A surface crowded with arginines poses a chemical problem: a binder has to accommodate long, flexible, well-solvated cations while still finding something firm to rest against. This site on an Actinomycetota RES family NAD+ phosphorylase was made mostly of loops, with its arginines arranged near a tryptophan and a stretch rich in small residues.

Target sequence: MPLGEPPDGAGSLAAFPAHRVAGTTLHRVWRYRSRRGVVRPQPWWFASVPDDAAGGRRFDLPAPMGTCYLATTACAAVLEALQAHLVNLPIDELRARRRVELCAPADAPVAADLVAPSVAGRFGITAAMWAGGDRPLTQRWAYALRRDGWWAIRAGIQHDPTGGERGVALFDHQGSHPPTGGSGGWPHVTHRIDDDADLAAELSTWGVTVRGTADLPFA

Starting minibinder, 93 residues: GDDNVEKLKKFYKENGREFDFPIPSANNEEVLKELEGLSIKEKRKQFKKIMHRHLQDNAPDLDDQELHEYYEEINEFIDKLSDEKLLELIDIF

Co-folded model of the target and the binder:
């Protein structure tokens, strides 16, 4: 059974099951050094569906809103960021990236929970929402949830074949800025990935093999 | 294939830009079909969409900020081309 369209009526998703992210640790992997060598120290990007293009990521909102993608574990954030590179991973892809670790404040936005058990029967949600190929459809779902008052969603992640890892997508104004939901900001710290022995060990349990690494924890 | 990439590098250099992002192996027949019957103004708009789709399809590991930056560059480049140069670029694909 394919994933259906979101309901049309405003307010139809206001009672969607909720997940509280407050007080939890979340992770994002971003490309710190661009392909052109430009350093990007800000770990945040709220991506919008482009006006003149087909594309964007699964839950991107139309401008001027945007979506920033987080994961509930460091490993899940790496899996989602590296995608096709996970098979025989070049060390330079890890070197180009960093991970931000952040704490959701006590008043962080509540997430619409796409993985709550009841959403299958109540809304026809399937795993195609985070693992399928119909990005315009999943973007329409994200838009409908935003329309109905949700500032975050919780979902599975595409690059976890076990189905146990979770992502949290935050909605906010588009662009490079910290999340604005919640008072006092979102405390955070950034980490290199290429020197993280604990993360290397965890990625090894997922079968990730890193090449070009003679003297690093990913060897 | 490889001939298209070399033609694109040459076209970009002749028009003041370095070609340094992944470009799909394009199916020129499909591109021309999507543009059939469109005015030059509509072709410019639709061709931008085709370029964005091809970039995303062939570089899924770009992060979302990088993808945005490449989209802006593609849009700027195509918008500055004359109608004649736009048609030349379309023919390379």

Every structure and binding verdict here came from computation, with no experimental data behind it.

In the starting model, the binder's helix 3 lay along the target loop at D52 to G56, while helix 4 covered target W45, A47 and P50. Binder carboxylates at positions 20, 61, 64, 66, 69 and 73 paired with target arginines. A script chose the mutations, and each candidate was compared with the parent sequence, meaning the best design up to that point.

K48->R/D63->N/E73->M was far inferior by the score and was discarded. In the parent sequence, K48 paired with target D52, D63 hydrogen-bonded to the backbone of target R31, and E73 paired with target R36. The candidate could not be placed reliably on the target. Removing two carboxylates opposite a cationic surface was a plausible cause, though no single mutation was isolated.

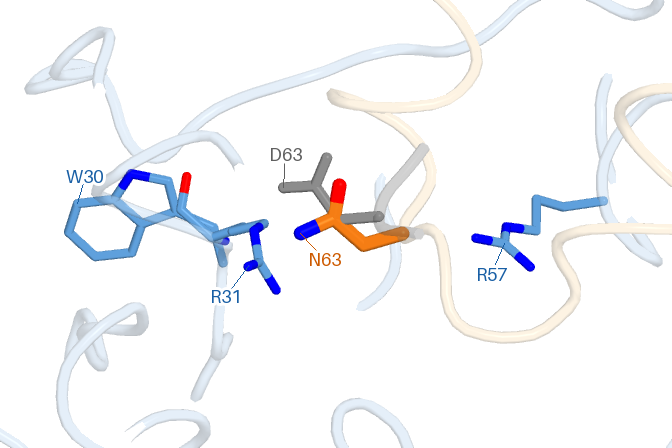
Binder D63->N beside target W30, R31 and R57, with the old side chain gray, the new one orange and target residues blue. These views use one predicted model apiece and draw its polar contacts as dashes; only those that persist from model to model count as bonds in the text.

With D20->E/D57->E/E66->D, computed binding stayed about level, and the parent sequence was retained. Binder E20 still paired with target R36, and position 57 had no lasting contact in either form. The shorter D66 gave up packing against target R31 and a hydrogen bond to the R35 backbone, but formed salt bridges to both R31 and R40, apparently an even trade.

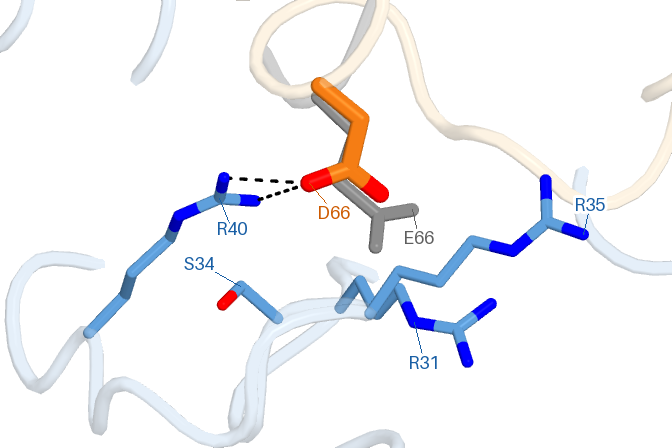
Binder E66->D among target R31, R35 and R40.

Computed binding went down sharply for Q65->N/H68->Y/Y71->F, which was dropped. Binder Q65 had rested against target R40 and W45, H68 against W45, and Y71 against P50. No dependable binding geometry emerged, so the damage could not be traced, but even fairly conservative changes seemed able to upset this face of helix 4 when combined.

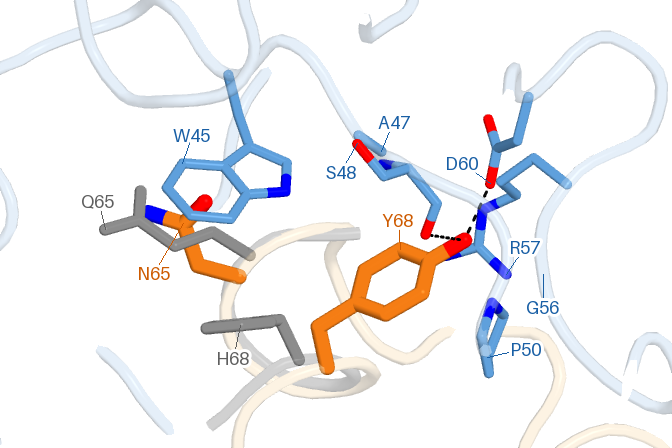
Binder H68->Y and Q65->N near target W45, A47, S48 and P50.

E30->G/S39->D/H68->N roughly tied with the parent sequence and was not kept. Binder positions 30 and 39 made no sustained contact. N68 preserved the packing on target W45, touched A47, and added hydrogen bonds to W45 and the S48 backbone, as suits an amide that can both donate and accept. Binder D64 meanwhile lost its contact with target A47, and the added bonds brought no net benefit.

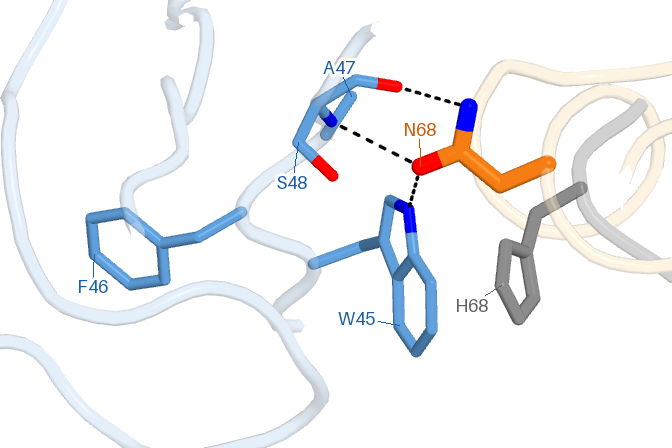
Binder H68->N next to target W45, A47 and S48.

The candidate H52->Y/E66->D was superior by the score and became the parent sequence. Where binder H52 had touched only target A53, the larger tyrosine ring lay across P50, A53 and G55, whose compact shapes leave room for a flat aromatic group. Binder D66 again bridged target R31 and R40. Elsewhere, binder P22 reached target R35 and the binder's D61 backbone bonded to target R31. Since E66->D had appeared in a neutral candidate, tyrosine was the likelier contributor, although it was not tested alone.

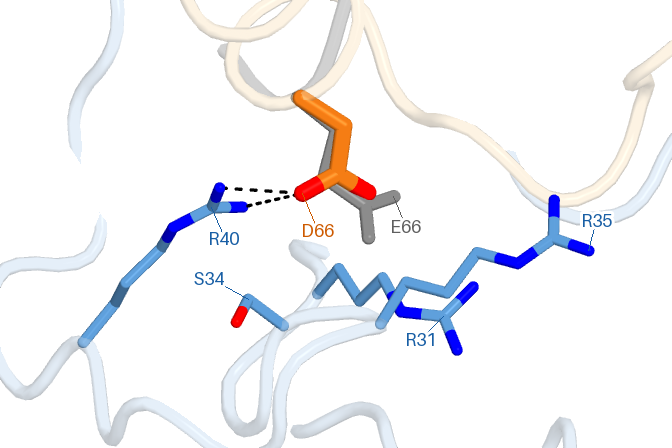
Binder E66->D with target R31, S34, R35 and R40.

F21->L/D61->F/D66->W sent computed binding far down and was rejected. Binder F21 had merely grazed target R36, but D61 had formed salt bridges with target R31 and R35, and D66 with R31 and R40. The model found no convincing arrangement, probably because bulky neutral rings had replaced small anions within an arginine cluster.

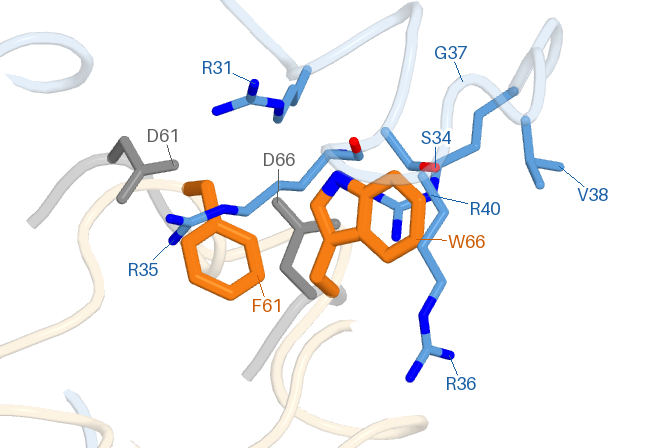
Binder D61->F and D66->W, overlaid on the parent sequence's pose, near target R31, R35 and R40.

H68->E/Y71->Q proved inferior by the score, so the parent sequence stood. Binder E68 still packed against target W45 and added hydrogen bonds to W45 and the S48 backbone. Q71, however, lost the tyrosine's contact with target P50, and binder Y52 slipped off target A53. The new polar bonds may have been too little to repay the lost ring packing.

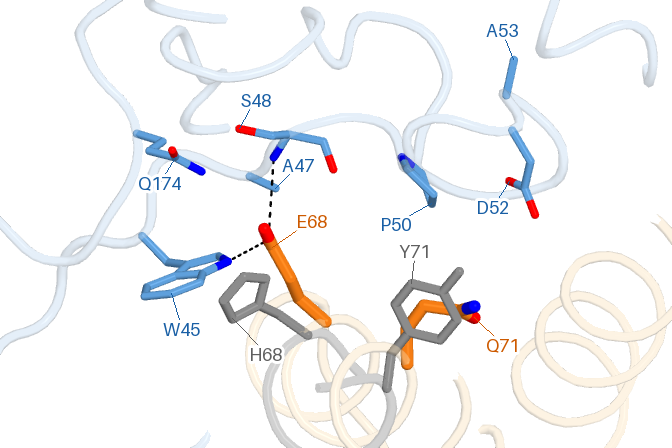
Binder H68->E and Y71->Q alongside target W45, S48, P50 and A53.

For F21->L/Y52->L/H68->N the score was essentially unchanged, and nothing was carried forward. Binder L21 made no steady contact, and L52 only brushed target A53 and G55. N68 repeated its hydrogen bonds to target W45 and S48, while binder D64 lost its salt bridge to target R57. Gains at position 68 may have offset the losses, but the tie also showed that tyrosine at 52 was not indispensable.

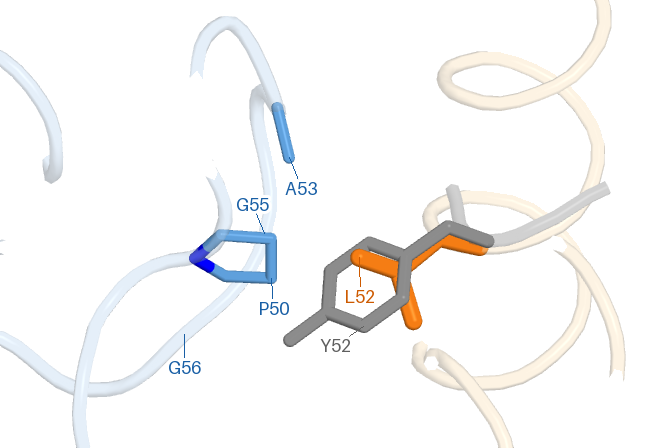
Binder Y52->L facing target P50, A53, G55 and G56.

D20->P/Q65->D/E73->G came out far inferior by the score and was set aside. Binder D20 and E73 had both paired with target R36, and Q65 had lain against target R40 and W45. The candidate's placement was too uncertain to read. Losing both acidic partners of target R36 could have been responsible, as could a helix-loosening glycine.

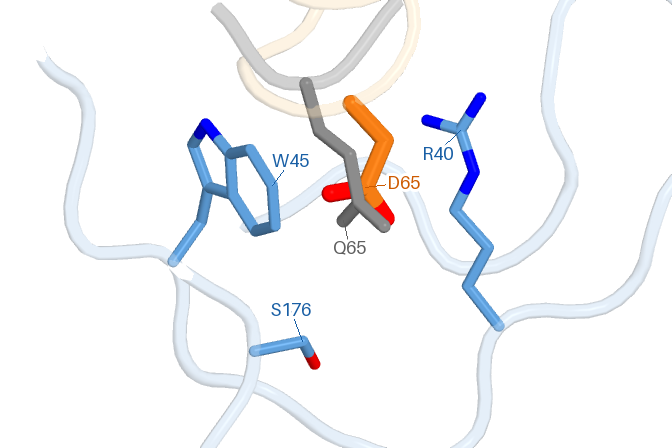
Binder Q65->D near target R40, W45 and S176.

Computed binding held steady with F21->L/D64->E/E69->N, leaving the parent sequence in place. Binder E64 kept contact with target W45, A47 and R57 and added a salt bridge to R28. N69 gave up its charge pairing with target R40 for a glancing touch, and L21 lost the faint contact with target R36. A longer acid thus seemed acceptable at 64, perhaps compensating for the change at 69.

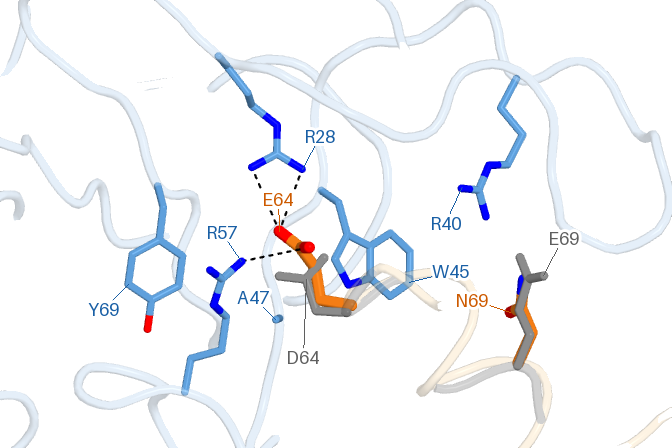
Binder D64->E and E69->N with target R28, R40, W45 and R57.

After D20->N/D64->I/D66->N, computed binding went down steeply, and the candidate was discarded. The three binder aspartates had engaged target R36, R57 and the R31/R40 pair, respectively, and no trustworthy complex was predicted without them. Asparagine keeps roughly the shape of aspartate without its charge, so lost electrostatic attraction was a reasonable inference, although the branched isoleucine might also have fitted poorly.

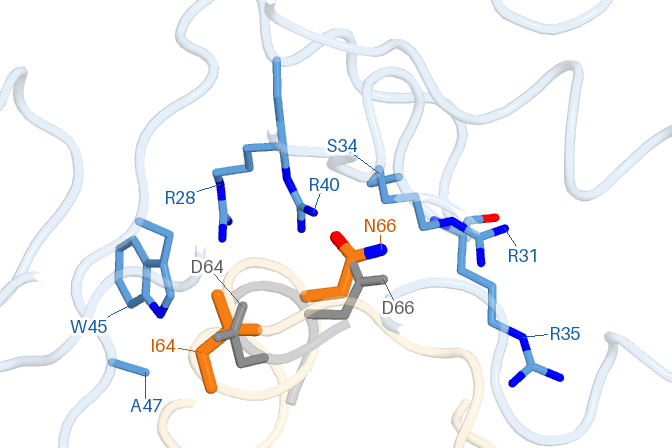
Binder D64->I and D66->N, superimposed on the parent sequence's pose, among target R28, R31, R40 and W45.

D61->R/D64->W was greatly inferior by the score and went no further. Binder D61 had paired with target R31 and R35, while D64 had sat against target W45 and A47 and paired with R57. No reliable geometry remained. Arginine at 61 would probably repel its former partners, and tryptophan at 64 would add bulk while removing an anion.

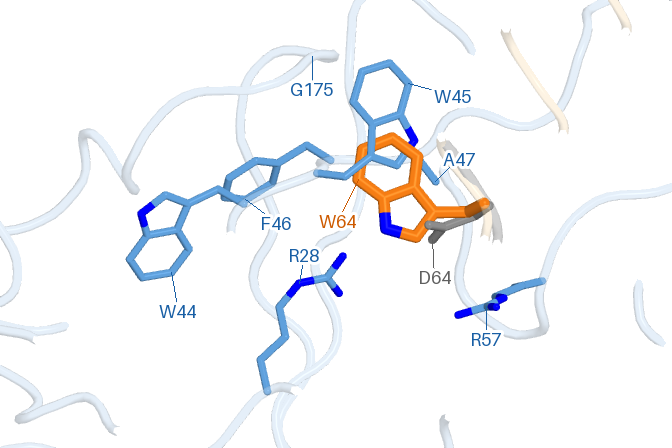
Binder D64->W, laid onto the parent sequence's pose, beside target R28, W45, A47 and R57.

A large drop in computed binding followed P60->M/Y71->L/E73->P, which was not kept. Binder P60 had skimmed target A84 and H85, Y71 had covered target P50, and E73 had paired with target R36. The new contacts could not be assigned with confidence. Besides removing a charge, proline at 73 lacks a backbone NH and may have distorted helix 4.

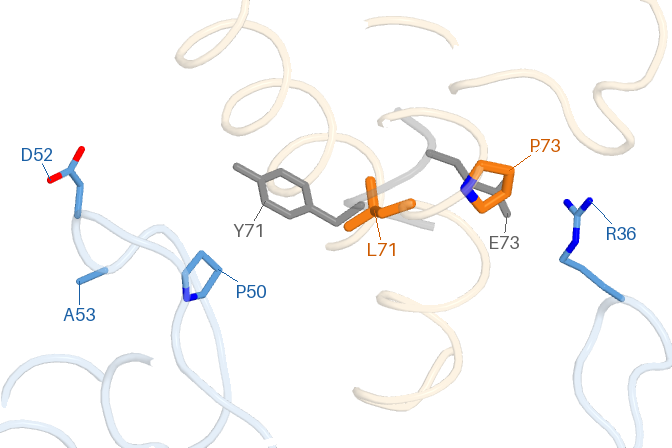
Binder Y71->L and E73->P near target R36 and P50.

With Q56->S/P60->H/H68->N, computed binding went up, and all three mutations entered the parent sequence. Binder S56 retained the glutamine's contacts with target G55 and the G56 backbone and added a hydrogen bond to R135. The backbone of binder H60 bonded to target H85, and N68 again bonded to target W45 and S48. Binder Y52 spread onto target V49 and A54, though binder D61 lost its salt bridge to target R31. As N68 had previously appeared only in ties, the changes at 56 or 60 probably mattered, perhaps by letting helix 3 settle closer.

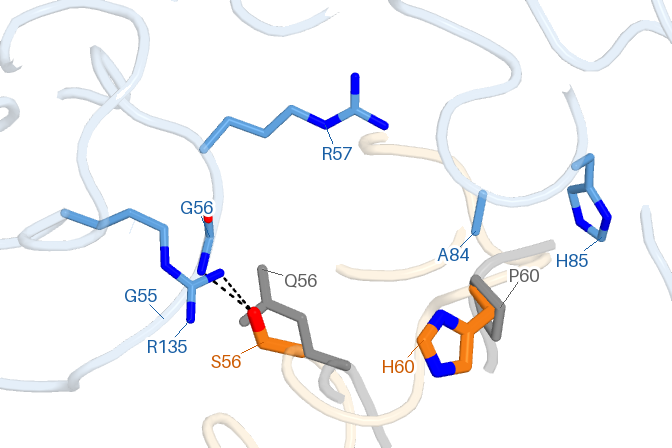
Binder Q56->S and P60->H with target G55, G56, H85 and R135.

N4->Q/N75->A/E88->K was superior by the score and was adopted. None of these binder positions touched the target steadily before or after, and a few contacts elsewhere disappeared, including that of binder N68 with target A47. The contacts did not explain the gain. Glutamine and alanine favor helices more than asparagine does, so a steadier fold was one possibility.

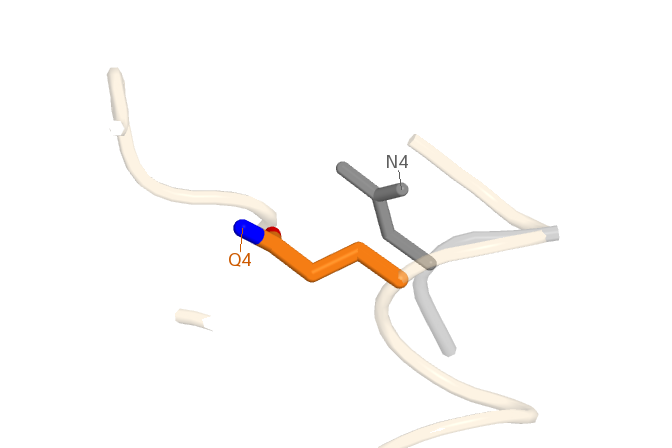
Binder N4->Q, with no target residue near enough to be drawn.

Y52->W/D63->E/E69->W drove computed binding far down, and the parent sequence stayed. Binder Y52 had covered target V49, P50 and A53 to G55, D63 had touched target R31, and both D63 and E69 had paired with target R40. The candidate had no well-defined placement. Either indole might have been too large, and the one at 69 also removed a charge.

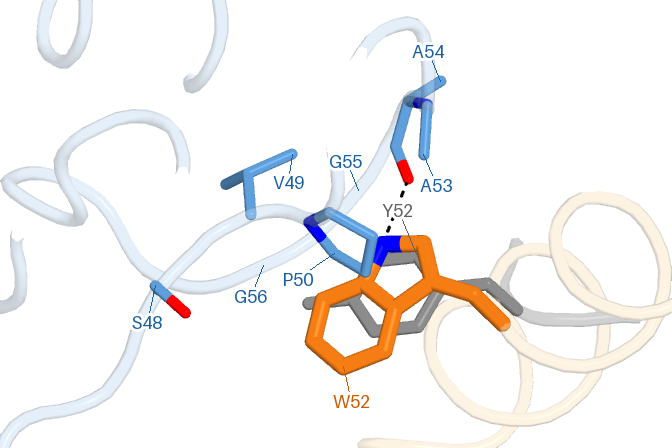
Binder Y52->W against target V49, P50, A53, A54 and G55.

R17->L/E76->A left the score about where it was and was not adopted. Neither binder position held a lasting target contact in either form, consistent with charges away from the contact surface mattering little here.

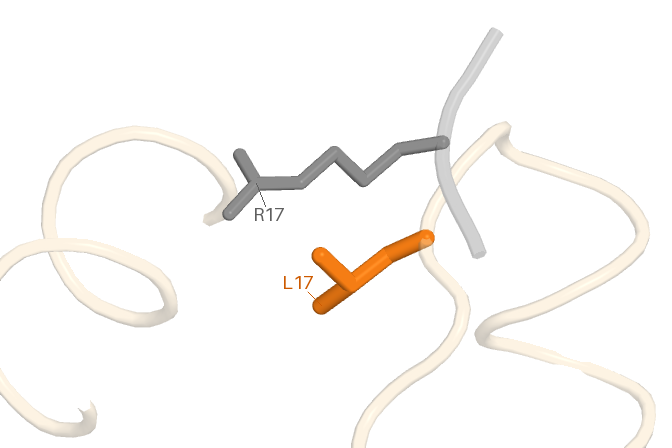
Binder R17->L, with no target residue within drawing distance.

The best design overall carried N4->Q/H52->Y/Q56->S/P60->H/E66->D/H68->N/N75->A/E88->K. It was far superior to the start by the score, and its interface was predicted with confidence.

Final sequence: GDDQVEKLKKFYKENGREFDFPIPSANNEEVLKELEGLSIKEKRKQFKKIMYRHLSDNAHDLDDQDLNEYYEEIAEFIDKLSDEKLLKLIDIF

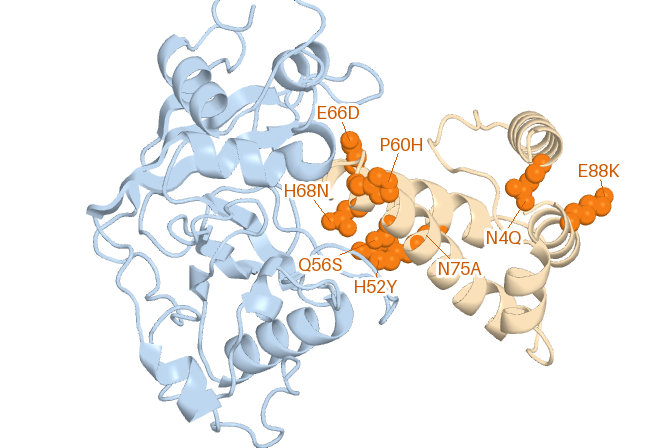
The whole final complex, with the target pale blue, the binder pale orange and side chains that differ from the start as orange spheres.

The predictions favored a binder that met the target's arginines with carboxylates: binder D20 and E73 for target R36, binder D63, D66 and E69 for target R40, binder D64 for target R28 and R57, and binder D57 for target R135. Either acid appeared acceptable at 20, 57, 64 and 66. Alongside these charges, they favored tyrosines at binder 52 and 71 over the target loop around P50, a small hydrogen-bonding side chain at binder 56, and amides at binder 65 and 68 against target W45. Because mutations came in groups, these individual preferences remained inferences. The combinations to avoid, on the same predictions, were those that removed several interface acids, put bulky or positive groups in their place, replaced Y71, or introduced proline or glycine at position 73 of helix 4.